Researcher: The starting design is a 91-residue minibinder against a Holliday junction resolvase from Kairosalinivirus.

Target: MIDPPYRILSVDPGTSTGAVVVCTRLSDSLSLTESTEVSPNRGQSSVSAFMAPVASAAERLEAAPWRRAVVEFPSGVHMGRGNTATMLKVSRVAAEVATRIQREFDIDARFFDANDLRKRGVGHVIPNDERPRLFERVFGNDPDDYSDHEIDAALFVAKTEGIL

Starting binder: QEEEEEDSKEIEEFRKFTIKLNNIIKKRARKAGGDGDFNEEDIFEFLDNLSPKELIKIAKDLMKEFDDENDFLYDFLKELLKEVIEEEEKQ

Computed backbone of the complex, before any changes:
């Protein structure tokens, strides 16, 4: 009666900081099974910094099968004034990370934009100050133990899985 | 025959986006007197130094590659153009 569990890889890309998380879906619940805040080292490209935790997660033995990778694409609605160069930079990182996820690990990579996280309720716009409470509600984890990027990446999974 | 790697249509469009963006950046950097290979830091520095007018032109050039079928990348670039135009109008 219960469907077998599956994993979802989620990437919140950035040029200075971001996140890679792994969520496990079982029936109607999500759990956060891995979480990494990504900050490139000096001289390290952003793409390389994101691919390190991706490779670690993809190499785990005896884990549930991958359903997909979701990679957040930047949206002007969130970026505000003067951020166009940043949108292009982040979009390039996102596209390269997604491409490498699919080609190197054979995980189906897809893109969603940040607007889906801002829609009302299960389908409405969620203010930034409500995200920690939603994260705790969905995953059961203490939001104080995670960066904003890790929370955003996890909530992106909840949204794309239709839980939010 | 060798079995080709299975890429979704979406991933192939993002590969085209990356290739086109890199080529536009390289071409414009050469007109400004640069040469050689471009790493990520070079690309980021180049983008940080562009005026809104130059960013509009890059976005329009990118949209030419993705304006059929009204896909996700076309909508992203359209949103990008709106933001850059608003920035320029406030200057």
């Amino acid at each position: 009666m219960i469907d077998p569990p599956y994993r979802i890889l989620s990437v919140d890309p950035g040029t200075s900081t971001g996140a890679v998380v792994v969520c496990t879906r079982l029936s109607d619940s999500l759990s956060l099974t891995e979480s990494t805040e990504v900050s490139p080292n000096r001289g390290q490209s952003s793409v390389s910094a994101f691919m390190a935790p991706v490779a670690s997660a993809a190499e785990r033995l005896e884990a549930a099968p991958w359903r997909r990778a979701v990679v957040e694409f930047p949206s002007g609605v969130h970026m505000g004034r003067g951020n166009t160069a940043t949108m292009l930079k982040v979009s390039r990182v996102a596209a390269e990370v997604a491409t490498r996820i699919q080609r190197e690990f054979d995980i189906d990579a897809r893109f969603f934009d940040a607007n889906d996280l801002r829609k009302r309720g299960v389908g409405h716009v969620i203010p930034n100050d409500e995200r920690p409470r939603l994260f705790e509600r969905v995953f059961g984890n203490d939001p104080d133990d995670y960066s904003d990027h890790e929370i955003d990446a996890a909530l992106f999974v909840a949204k794309t899985e239709g839980i939010l | 025959q060798e079995e080709e790697e299975e890429d979704s249509k979406e991933i192939e469009e993002f590969r085209k986006f990356t290739i086109k963006l890199n080529n536009i950046i390289k071409k414009r950097a050469r007109k400004a007197g640069g040469d050689g290979d471009f790493n990520e830091e070079d690309i980021f520095e180049f983008l940080d130094n562009l005026s809104p007018k130059e960013l509009i032109k890059i976005a329009k050039d990118l949209m030419k590659e993705f304006d059929d079928e009204n896909d996700f990348l076309y909508d992203f670039l359209k949103e990008l153009l709106k933001e850059v135009i608003e920035e320029e109008e406030k200057q």

How does it sit?

Modeller: Binder helix 1 lies along the target helix bearing R92, A95 and T99. Helix 2 reaches target S46 and K89, while helix 4 covers target F73, M87, L88 and nearby loops. All structures and binding effects here are a prediction model's plausible guesses, not measurements. Each mutant is compared with the template, the best design so far.

Researcher: Binder E40 hydrogen-bonds to target S46, D48 forms a salt bridge with target K89, and V84 rests on target T84. Is the binder improved by E40S/D48Q/V84F?

Modeller: It appears not; predicted binding worsens greatly, and no reliable pose emerges. Shortening E40, neutralizing D48 or crowding position 84 could each be responsible.

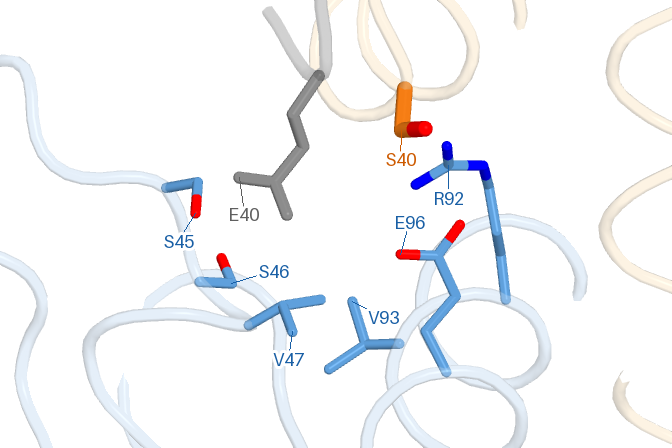
E40S laid onto the template's pose, with the old side chain gray, the new one orange, and target residues including S45, S46 and R92 blue. In every panel, a dashed line is a polar contact in that particular model; the discussion ignores those that don't recur across predictions.

Researcher: Binder I11 touches target A98, Q102 and A109, R15 meets target T99, and F44 lies against target T15 and K89. What would you anticipate from I11R/R15Y/F44V?

Modeller: A steep decline in predicted binding, with the binder's placement uncertain. Burying a charge at 11 or losing the ring at 44 may be costly, but no change is isolated.

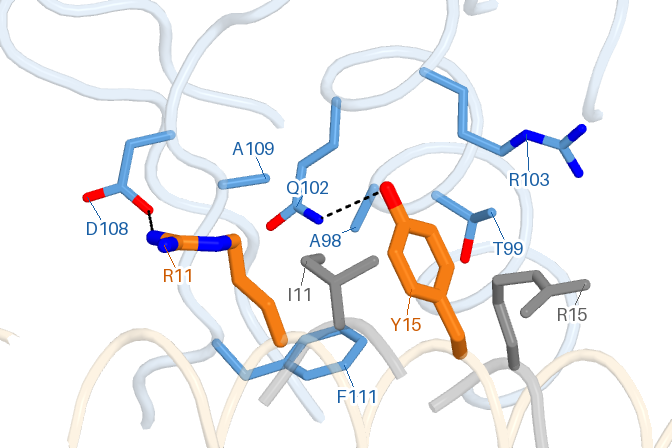
I11R and R15Y beside target A98, T99, Q102, R103 and A109.

Researcher: Binder E83 leans on target G76. Does E83D outperform the template?

Modeller: No, they are predicted to perform alike, so the template stays. The shorter aspartate keeps no steady target contact, and binder E79 loses its hydrogen bonds to the backbone of target G76 and V77. Those interactions seem dispensable here.

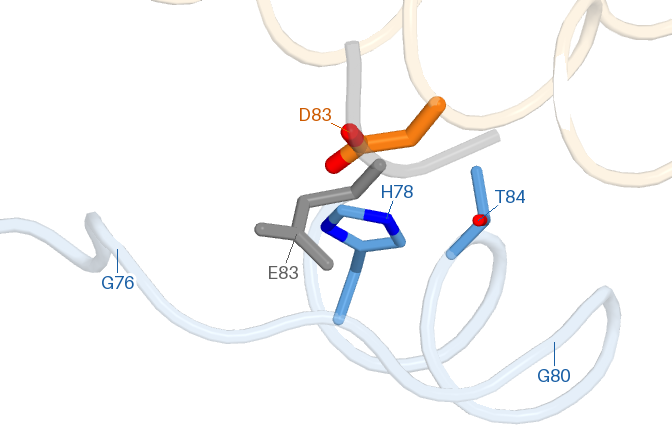
E83D near target G76, H78, G80 and T84.

Researcher: Binder L47 touches target L88 and K89, L80 covers target T84, M87 and L88, and E87 hydrogen-bonds to target G82, N83 and T84. Is L47A/L80K/E87R a poorer binder?

Modeller: Yes, far poorer in the prediction, without a trustworthy pose. It plausibly strips hydrophobic cover from target L88 while removing a hydrogen-bond acceptor at 87, though the blame cannot be divided.

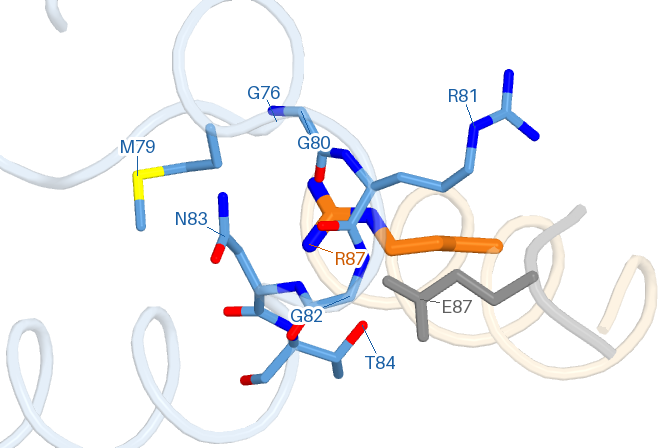
E87R laid onto the template's pose, near target R81, G82, N83 and T84.

Researcher: Binder F14 sits against target F73, A95 and F111. Is F14L worse at binding than the template?

Modeller: No, they're comparable as modelled, and it is not kept. Leucine retains target A95 and F111 but lets go of F73, suggesting that the aromatic ring is unnecessary.

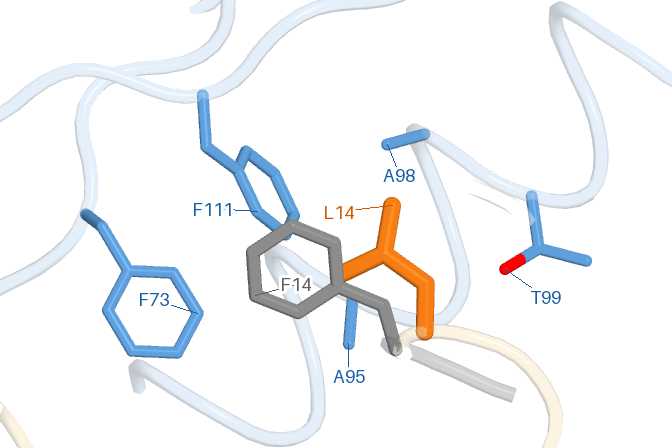
F14L among target F73, A95 and F111.

Researcher: Binder E12 only grazes target R103, L55 brushes target T84, A85 and L88, and E83 meets target G76. Does E12D/L55K/E83M weaken or strengthen binding?

Modeller: It is predicted to weaken it sharply, leaving no dependable pose. Those light contacts hardly explain that. Lysine at 55 might disturb the binder's own hydrophobic packing, but this is conjecture.

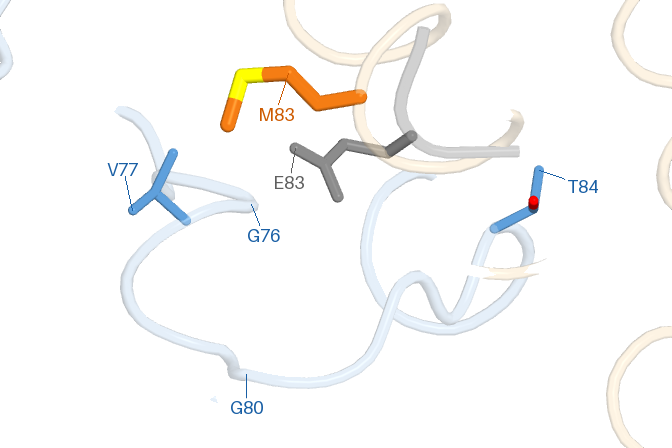
E83M near target G76, V77, G80 and T84.

Researcher: Binder F14 contacts target F73, A95 and F111, E40 bonds to target S46, and L62 just reaches target L88. Does F14H/E40D/L62E improve the binder?

Modeller: Apparently not; computed binding is much worse, and the binder cannot be placed with confidence. Polar groups at formerly hydrophobic positions could be at fault, as could the shorter acid at 40.

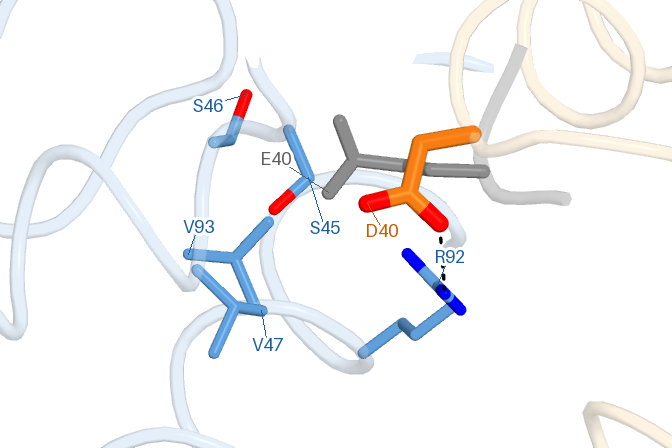
E40D beside target S45, S46, V47 and R92.

Researcher: Binder F76 nestles among target F73, P74, M87 and S91. What would you expect from F76W?

Modeller: Essentially no change in predicted binding, so the starting design remains the template. Tryptophan reaches target L88 and hydrogen-bonds to the backbone of target P74. Binder I11, F72 and E79 lose contacts elsewhere, which may cancel the gain.

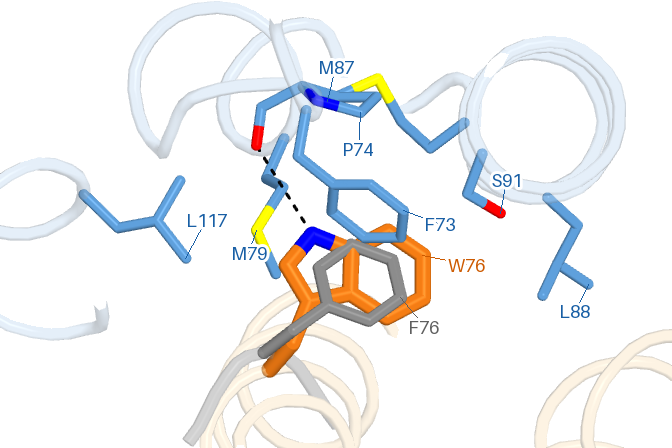
F76W among target F73, P74, M87, L88 and S91.

Researcher: Back to binder F14, with its ring against target F73, A95 and F111. Does F14A outperform the template?

Modeller: Yes, by a large predicted margin, and it becomes the template. Alanine still touches target A95 and F111, while contacts are lost with target F73 and elsewhere, so contacts alone don't explain the gain. Since leucine made no difference, perhaps only a much smaller side chain lets helix 1 settle comfortably.

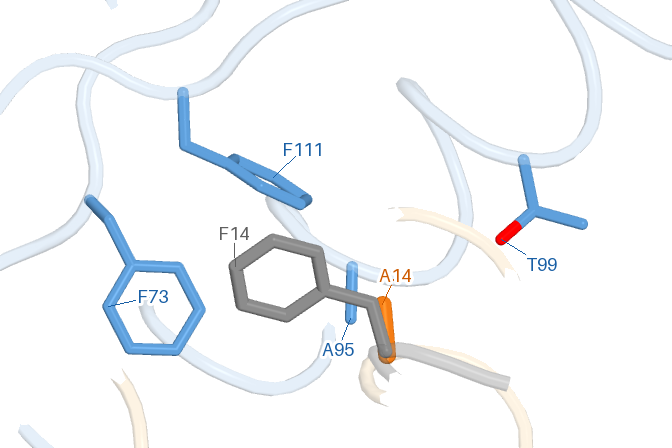
F14A facing target F73, A95, T99 and F111.

Researcher: Binder V84 rests on target T84. Is the V84A mutant a poorer binder than this new template?

Modeller: No, it is predicted to be better, and V84A is carried forward. The backbone of A84 hydrogen-bonds to target T84. Binder I11, L21 and E83 also gain contact with target A109, L88 and M87, respectively. Removing valine's branches probably permits a closer approach, and alanine suits a helix.

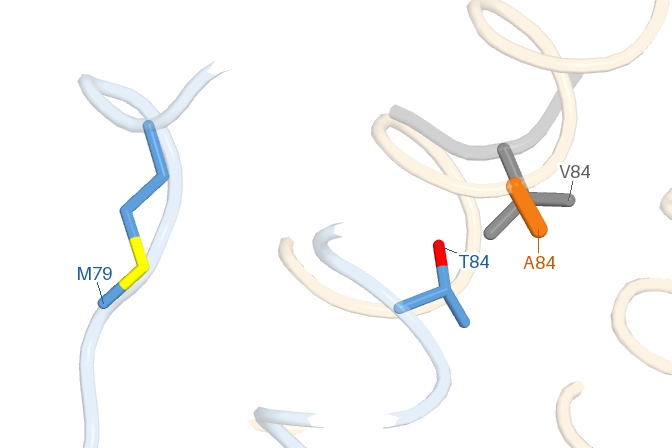
V84A beside target M79 and T84.

Researcher: Binder E10 lies against target F111 and hydrogen-bonds to its backbone. Is E10R worse than the template?

Modeller: Yes, its modelled binding is worse. Arginine still bonds to that backbone and gains a salt bridge with target D116, but it approaches the positive target R120. Repulsion, along with binder I11 leaving target A98, may outweigh the new pairing.

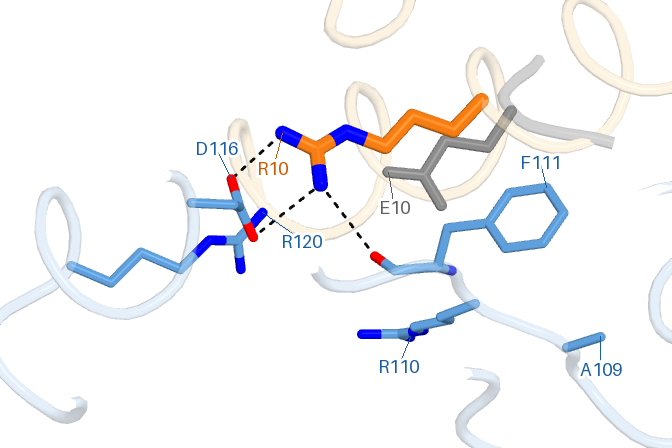
E10R near target R110, F111, D116 and R120.

Researcher: Binder E4 has no lasting contact with the target. Does E4D weaken or strengthen binding?

Modeller: Neither; predicted binding is steady, and E4 stays. Aspartate finds no stable partner either and keeps the same charge, which likely explains the indifference.

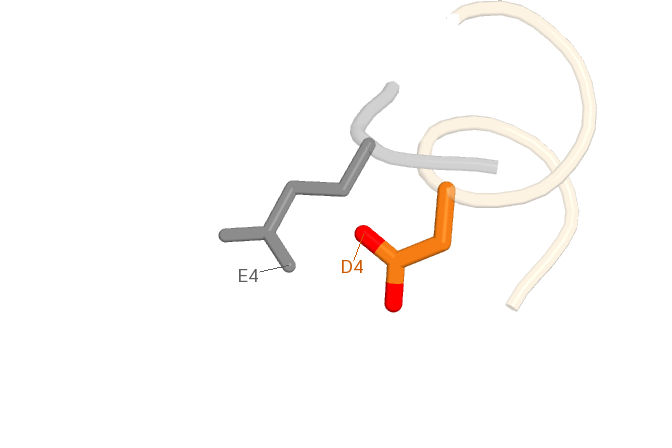
E4D, with no target residue close enough to be drawn.

Researcher: Take binder E10 again, bonded to the backbone of target F111. Is the binder improved by E10K?

Modeller: It appears not; computed binding worsens. Lysine loses the hydrogen bond and only skims target F111. With both positive replacements faring worse, this spot near target R110 seems to prefer an acid.

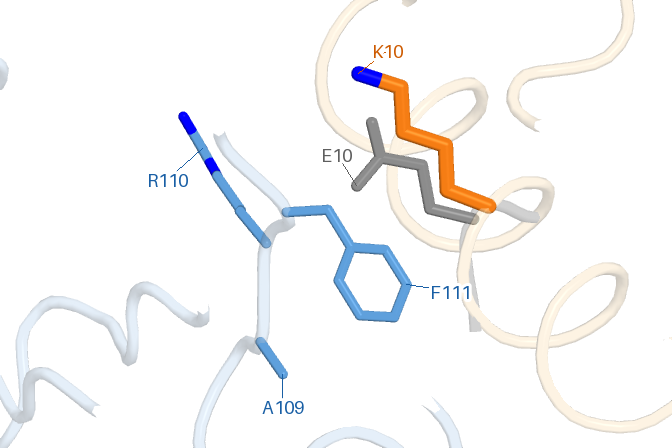
E10K beside target A109, R110 and F111.

Researcher: Binder T18 touches target E96, E40 bonds to the side chain and backbone of target S46, and E87 now bonds to target N83 and T84. What would you anticipate from T18A/E40D/E87R?

Modeller: A large predicted decline. A18 still touches target E96. D40 keeps the backbone bond to target S46 and pairs with target R92, but loses the bond to the serine side chain. R87 loses its hydrogen bonds and scarcely reaches target T84. Those lost bonds are a plausible cause, though no single change can be blamed.

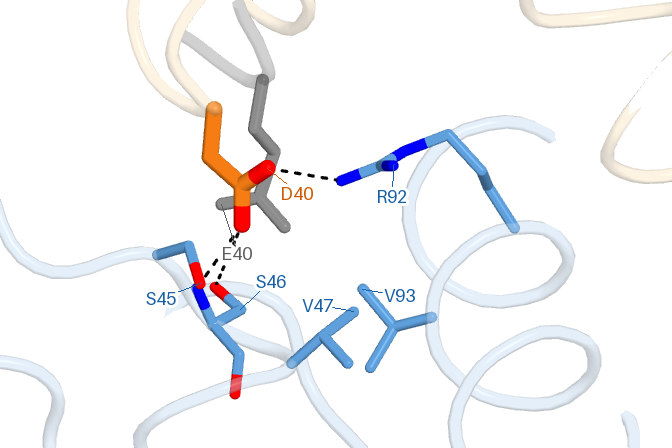
E40D with target S45, S46, V47 and R92.

Researcher: Binder D7 pairs with target R110 but sits near the like-charged target D108. I11 contacts target A98, T99, Q102, A109 and F111, and N22 hydrogen-bonds to target R92. Does D7A/I11M/N22D outperform the template?

Modeller: Yes, it is predicted to bind better, and all three changes join the template. A7 rests on target R110, M11 covers the same patch as isoleucine, and D22 forms a salt bridge with target R92. Binder E3 and E10 gain salt bridges with target R68 and R110, respectively, and T18 hydrogen-bonds to target E96. Better charge matching is a likely reason, but the credit belongs to the set.

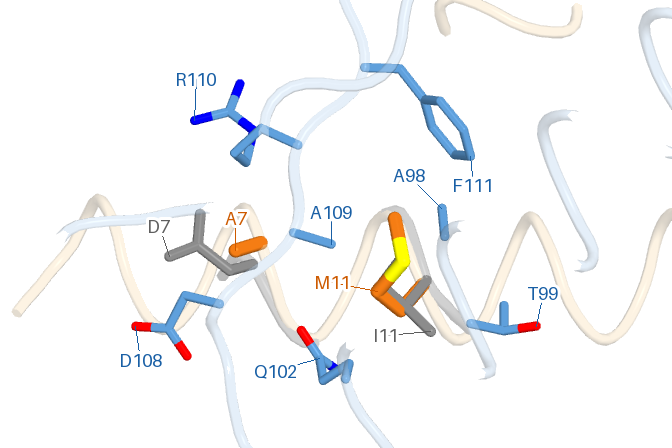
I11M and D7A near target A98, Q102, D108, R110 and F111.

Researcher: Binder E41 and L50 have no regular target partners, while E83 now touches target M87. Is E41N/L50M/E83D a poorer binder?

Modeller: No, an equivalent one as modelled, so the template is unchanged. N41 and M50 remain unengaged, and D83 shifts to target M79. These positions appear to tolerate such modest changes.

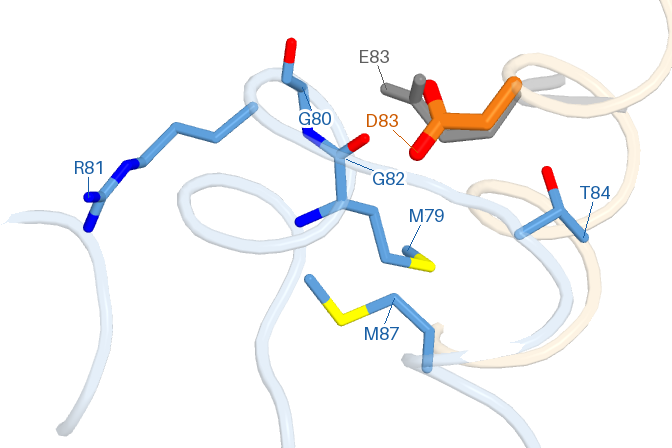
E83D near target M79, T84 and M87.

Researcher: Binder L47 lies against target L88 and K89. Is L47D worse at binding than the template?

Modeller: Yes, it is predicted to be worse. Aspartate holds no steady contact, even with the positive target K89. This site probably needs a hydrophobic side chain against the target's leucine and the carbon stem of its lysine.

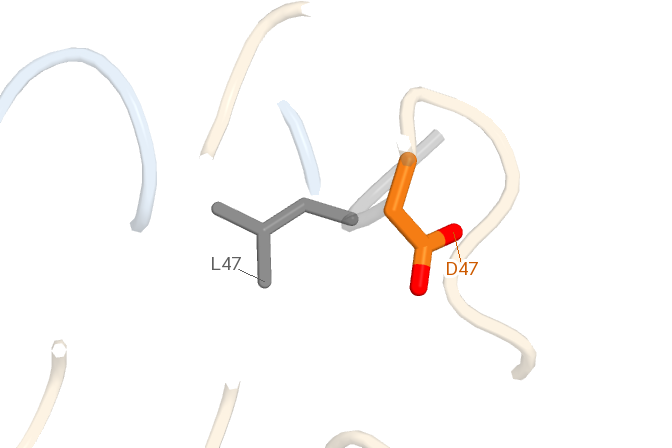
L47D with the old binder laid onto the new pose, and no target residue close enough to be drawn.

Researcher: Which design comes out best overall?

Modeller: The one carrying D7A/I11M/F14A/N22D/V84A. It is predicted to bind far better than the start, with a confidently modelled interface.

Final binder: QEEEEEASKEMEEARKFTIKLDNIIKKRARKAGGDGDFNEEDIFEFLDNLSPKELIKIAKDLMKEFDDENDFLYDFLKELLKEAIEEEEKQ

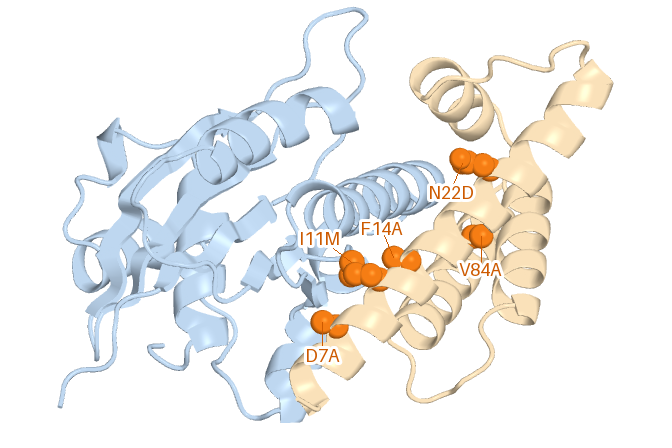
The final complex, with the target pale blue, the binder pale orange, and side chains that differ from the start as orange spheres.

Researcher: What does this target want from a binder?

Modeller: The predictions favor a hydrophobic center with small residues at the seemingly tight spots: alanine at binder 14, facing target A95 and F111, and at 84, facing target T84. Binder L47 and L80 cover target L88, F44 meets target K89, and M11 lies by target A98. Position 76 takes phenylalanine or tryptophan against target F73 and M87.

Around that center they favor acids, most directly at binder 10, by target R110 and F111. Binder D22 and D48 pair with target R92 and K89, while E40 and E87 reach the backbone around target S46 and T84. Support for those acids, as for A7, M11, F44 and L80, comes only from contacts and combined changes.

They argue against a positive charge at 10, an acid at 47 and bulk at 14 or 84, and more tentatively against charging hydrophobic positions 11, 55, 62 and 80. An added hydrogen bond or salt bridge does not by itself improve predicted binding, so weigh it against what the change gives up.